Substitutions in a minibinder against the ribonuclease 3 DRBM domain

A phenylalanine near the C-terminus, with a tyrosine close by, marks the binding site on the DRBM domain of ribonuclease 3 from Mycoplasmoides gallisepticum. The binder is a helical design of 84 residues. All structures and binding effects here are computational estimates that only experiments could confirm.

Target sequence: DYKSIFQEIIHSTGLNMKIHYERTYDRQKNLHTVSLYAGGIMYGEGKDSSTHKAEIKAAKEAISKFRG

Starting binder sequence: HHRMRRIAQRLQRKLDKVSRETAAAIRRGPKAELRRVIRKTKAIAAQVRQAIAEVRHRQIGQQLPRILIRLMKNLIALNKKDAQ

Backbone model:
Amino acid sequence: DYKSIFQEIIHSTGLNMKIHYERTYDRQKNLHTVSLYAGGIMYGEGKDSSTHKAEIKAAKEAISKFRG
Amino acid sequence: HHRMRRIAQRLQRKLDKVSRETAAAIRRGPKAELRRVIRKTKAIAAQVRQAIAEVRHRQIGQQLPRILIRLMKNLIALNKKDAQ
């Protein structure tokens, strides 16, 4: 579960950063955008016609910055 | 901007130094040294987060976010060692 993995990464830092997902929808393109923040800083963003898939994409991008 | 570049360069130098201290502390450090390096790393992370908040992240490219991510990786490794 990609969201749980990112939550554990952030928790492991000990910085007490709050995780926040921002969701928007573009009706003309049928496109959801999900932006993933920790401590007010964006770590990943995903776009998809499905909100769920957009969230997964955002989390995958965020995790990649810690596993690279 | 010259000012923001100087701040990012100064924070990069702090990252480089504390990263060396992190590696040494994980390799051979007593608990007191591990905890000292954790505190130092958190202080630098706070400075980076404040700098990011004062400028839009797109104005300085990705240097400050990259510094923050490296500090976070250091903290993860330090906290794991400290828990052993």

In binder helix 3, I69 and M72 lie against the target's aromatic pair, Y43 and F66, while L75, I76 and N79 gather around target T13. Helix 2 runs past target G14, L15, M17 and I41. Every substitution is in the binder, and each mutant is compared with the working design, the best so far, initially the starting sequence.

With L75R/I76K, predicted binding is far weaker. Both original helix 3 residues cover target T13, with L75 also reaching L15 and I76 reaching S12. The mutant cannot be placed reliably, possibly because two positive charges suit this uncharged patch poorly.

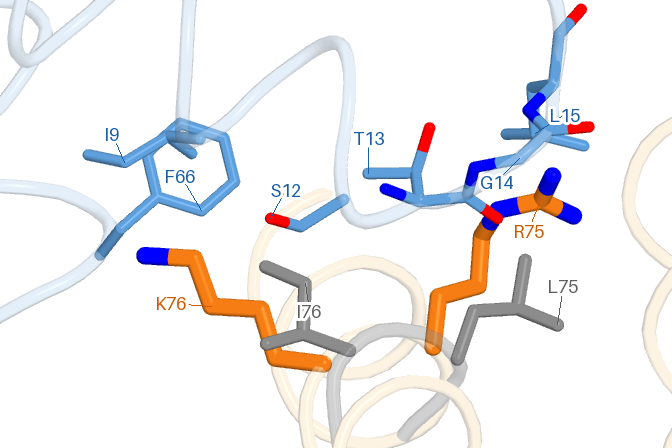
L75R/I76K is overlaid on the earlier pose near target S12, T13 and L15, with old side chains gray, new ones orange and target residues blue. Dashes in these pictures mark polar contacts in a single prediction; some don't hold up in repeat predictions, and the text doesn't count them.

I76W alone comes out far behind in the prediction. Tryptophan keeps target S12 but exchanges T13 for I9. Binder L68 gains target M17, while binder K73 loses its hydrogen bond to the target K65 backbone. The large ring may not fit where isoleucine sits.

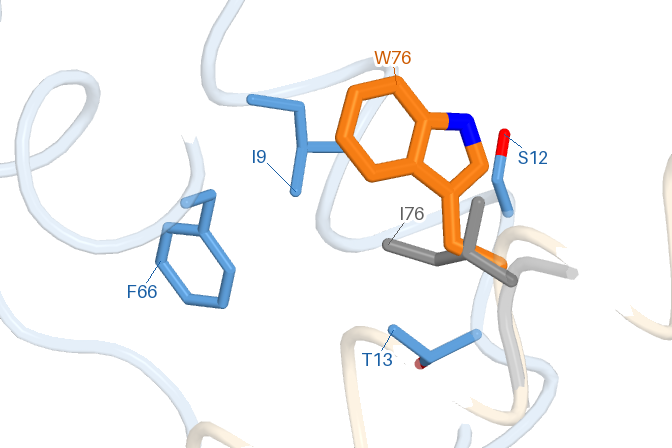
I76W is shown with target I9, S12, T13 and F66.

Computed binding goes down sharply with K73F in helix 3. Lysine rests on target F66 and bonds to the K65 backbone, whereas phenylalanine, which has no side-chain donor, meets I9, F66 and R67. The binder sits differently, suggesting that the ring favors another arrangement.

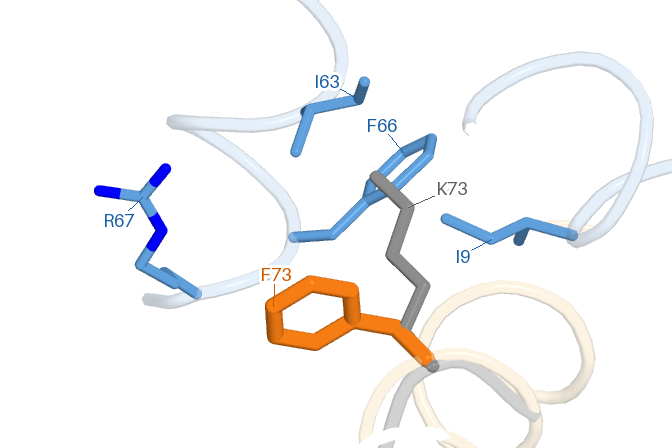
K73F appears near target I9, F66 and R67, with the old binder overlaid on the new pose.

K42L/M72W is predicted to bind much more weakly. In the working design, K42 of helix 2 bonds to the target G14 backbone and touches L15, and M72 nestles among target T13, M17, Y43 and F66. No dependable complex emerges for the mutant, and either the lost donor or the added bulk could be responsible.

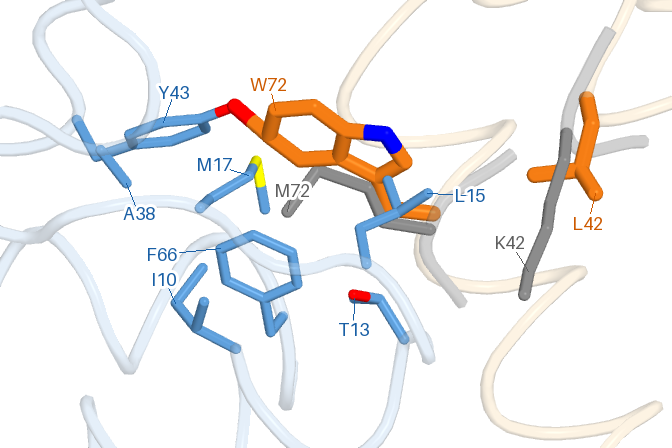
K42L/M72W is shown with target T13, L15, M17, Y43 and F66.

The modelled interface improves with I69F/N79T, which becomes the working design. F69 touches target Y43, K65 and F66 as isoleucine does, and T79 keeps the hydrogen bond to the S12 backbone but not that to T13. Binder R49 gains a bond to the target L15 backbone and I76 reaches target F66, but K42 and K73 lose their hydrogen bonds and I52 leaves target I41. These mixed changes do not clearly explain the gain.

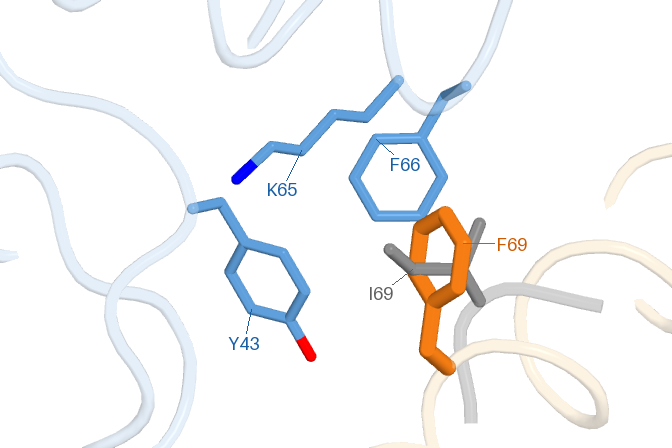
I69F is shown with target Y43, K65 and F66.

P65I comes out ahead in the prediction and is carried forward with I69F/N79T. Proline in helix 3 only grazes I41 on a target strand, whereas isoleucine packs against it. Binder I52 also regains I41, although R49 loses its new hydrogen bond. Better nonpolar coverage is a likely reason, and replacing proline may also steady the helix by restoring a backbone NH.

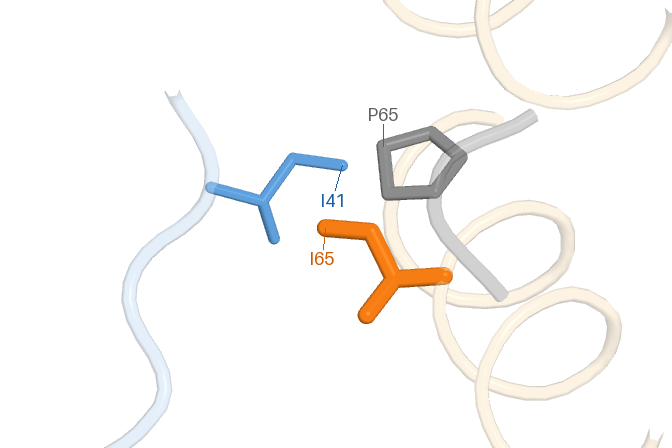
P65I is shown beside target I41.

For K73T/L75K, the modelled interface deteriorates greatly. The binder shifts, T73 only brushes target I9 and F66, and K75 has no lasting partner to replace leucine's T13 and L15. Shortening one side chain and charging the other may both cost packing.

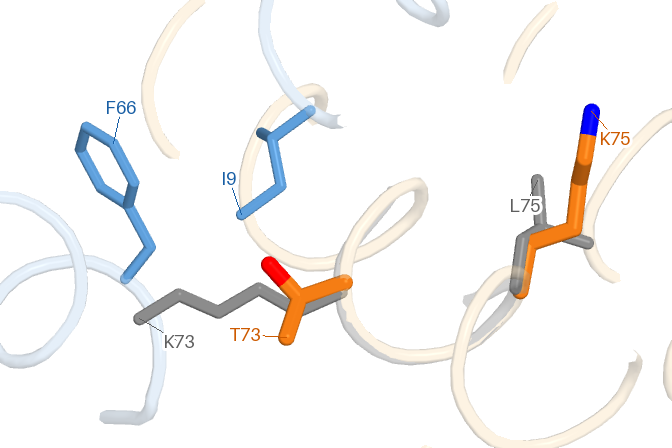
K73T/L75K appears near target I9 and F66, with the old binder overlaid on the new pose.

Predicted binding is far weaker with F69L. Position 69 leaves target Y43 and K65 for I9, T13 and F66. Since both isoleucine and phenylalanine can occupy the original spot, shape seems to matter beyond hydrophobicity or size.

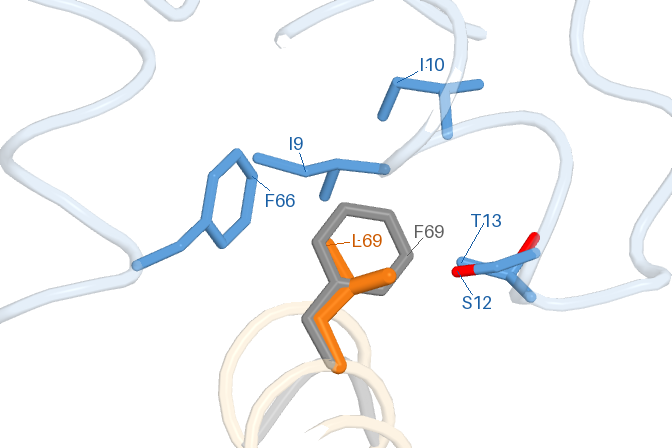
F69L appears near target I9, T13 and F66, with the old binder overlaid on the new pose.

With M72V, computed binding goes down. Valine retains only target F66, giving up T13, M17 and Y43, probably because it is too short to span them. Binder I76 also slips from target T13 to I9, and a bond from binder R49 to the target L15 backbone does not compensate.

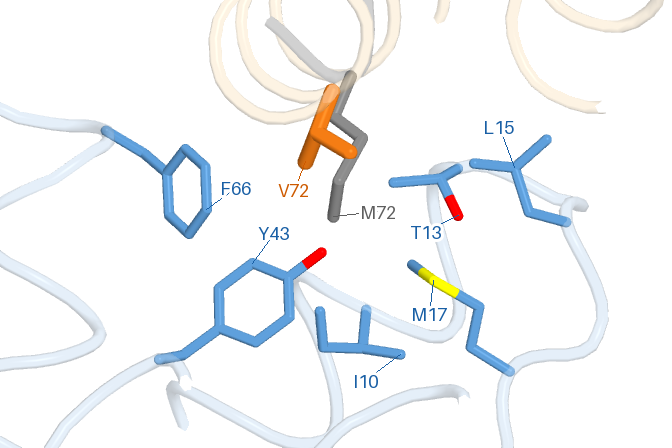
M72V is shown among target T13, M17, Y43 and F66.

L68F/L75Q falls far behind in the prediction. In helix 3, L68 originally just skims target I41 and Y43, while L75 covers T13 and L15. The mutant's placement is too uncertain to assign contacts. A polar residue at 75 is again a suspect, but crowding at 68 is also possible.

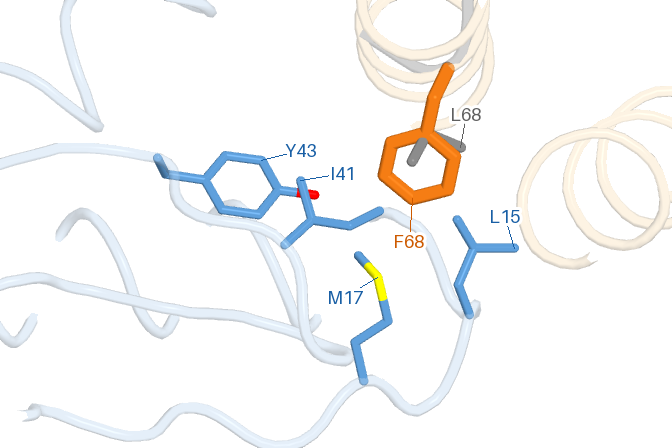
L68F is overlaid on the earlier pose near target M17, I41 and Y43.

K42E/F69I is predicted to bind far more weakly. Glutamate cannot donate lysine's hydrogen bond to the target G14 backbone and makes no persistent contact. The binder repositions, with I69 keeping target Y43 but trading K65 for I10, M17 and F66. Because the starting design accommodates I69, the charge reversal is the likelier cause, though it is not tested alone.

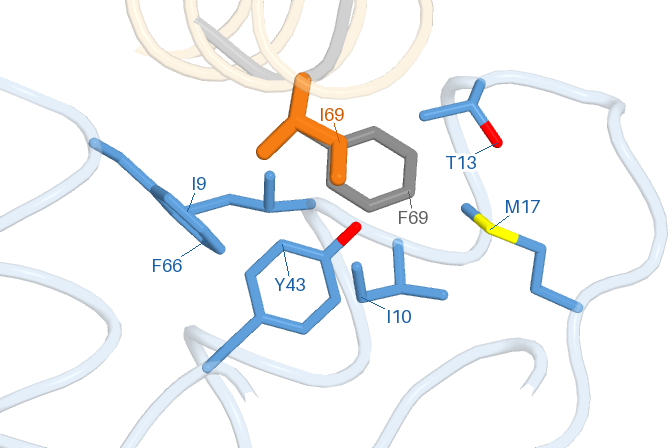
F69I appears near target I10, M17, Y43 and F66, with the old binder overlaid on the new pose.

Computed binding goes up with F69I/T79N, giving a new working design that retains only P65I. I69 adds target F66 to Y43 and K65, N79 bonds to the backbone of T13 as well as S12, and binder I76 gains target S12. This undoes a previously favorable pair of substitutions, so their value may depend on the residue at binder position 65.

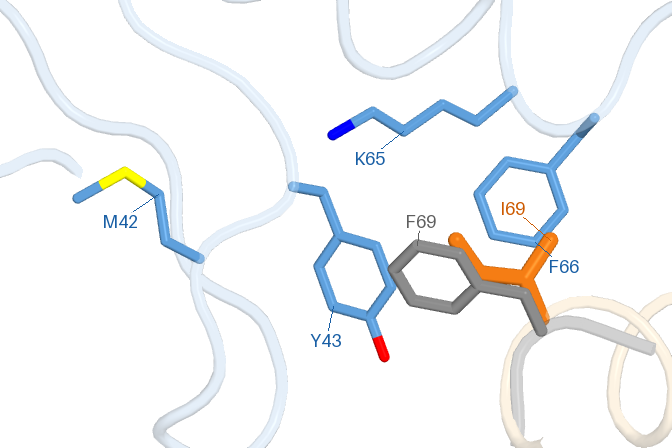
F69I is shown with target Y43, K65 and F66.

A46S/R49Q in helix 2 leaves predicted binding about the same and is not kept. Neither residue at 46 engages the target consistently. Glutamine trades arginine's packing on target M17 for glancing contact with M17 and I41, while binder K73 recovers its bond to the target K65 backbone. Arginine thus appears dispensable here.

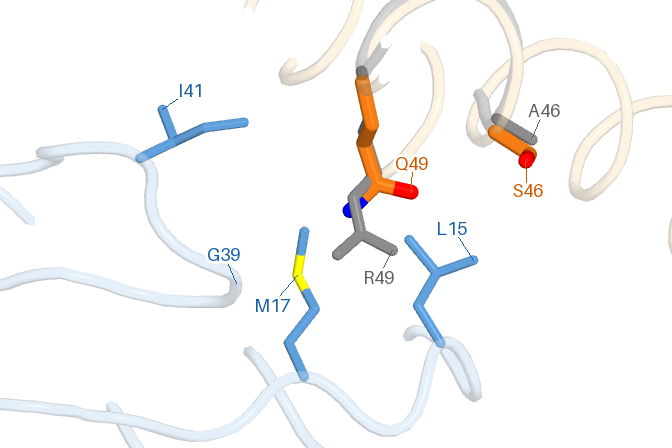
A46S/R49Q is shown with target L15, M17, G39 and I41.

The modelled interface deteriorates severely with K42Q/M72F. Glutamine keeps target L15 but loses the G14 hydrogen bond. F72 holds T13 and F66 while moving from Y43 toward L15 and M17. Binder A45 loses target L15, and R49 gains a bond to the target G39 backbone. The effects of the two substitutions cannot be separated.

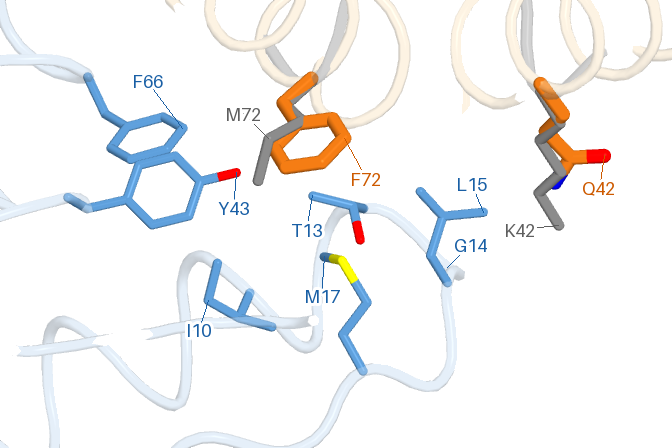
K42Q/M72F is shown with target G14, L15, M17, Y43 and F66.

R49I/I69V comes out about level in the prediction, so the working design stands. I49 reaches target I41 as well as M17, and V69 preserves contact with Y43, K65 and F66. Valine shares isoleucine's branching near the backbone, which may let it sit similarly.

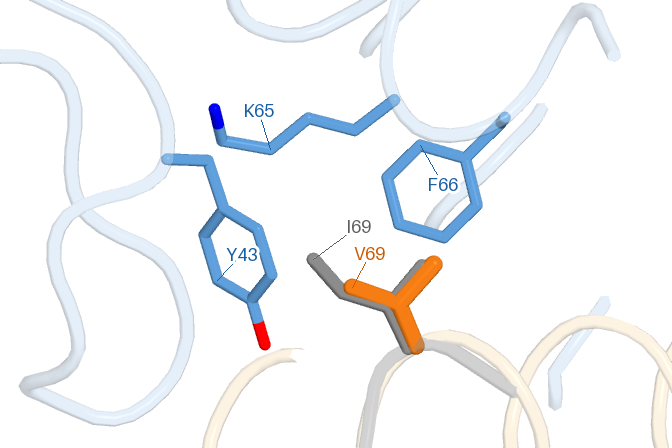
I69V is shown with target Y43, K65 and F66.

With M72L, computed binding is essentially unchanged, and methionine stays. Leucine keeps target T13, Y43 and F66 and adds M17, apparently supplying the reach that valine lacks. Binder R49 gains a bond to the target G39 backbone, while A45 loses target L15.

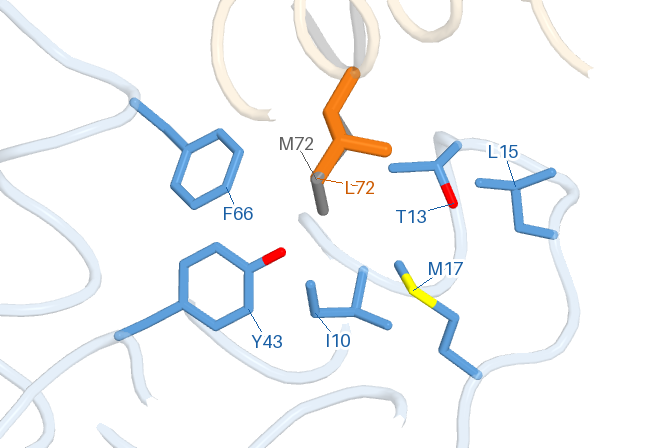
M72L is shown among target T13, M17, Y43 and F66.

The best design overall is the starting binder with P65I alone. Its interface is modelled with confidence, and it is predicted to bind much more tightly than the start.

Final binder sequence: HHRMRRIAQRLQRKLDKVSRETAAAIRRGPKAELRRVIRKTKAIAAQVRQAIAEVRHRQIGQQLIRILIRLMKNLIALNKKDAQ

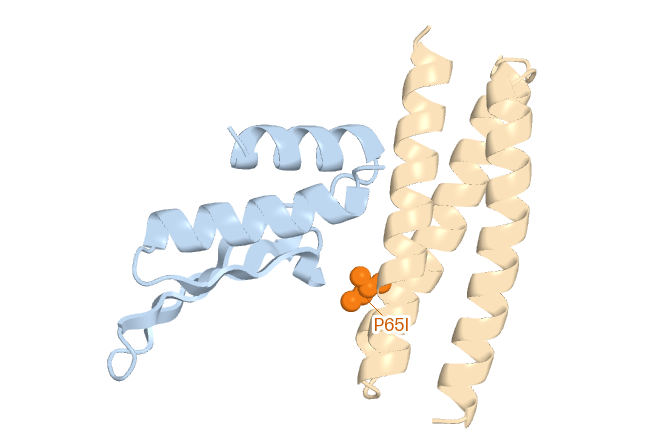
The final complex shows the target in pale blue and the binder in pale orange, with the P65I side chain as orange spheres.

For this target, the predictions favor a nonpolar face on binder helix 3. Isoleucine at 65 covers target I41 together with binder I52. Isoleucine at 69 meets the target's aromatic pair, and phenylalanine or valine is accommodated there in the combinations tried. Methionine or leucine at 72 spans target T13, Y43 and F66, while L75 and I76 cover the stretch around T13. At the margins, the favored design keeps K73 against target F66, with K42 and N79 hydrogen-bonding to the target backbone from S12 to G14. Binder positions 46 and 49 appear permissive.

The predictions disfavor proline at binder position 65, leucine at 69, valine at 72, phenylalanine at 73 and tryptophan at 76. Polar or charged residues at 75, aromatic rings at 72 and replacements for K42 also look unfavorable, although that evidence comes only from double mutants.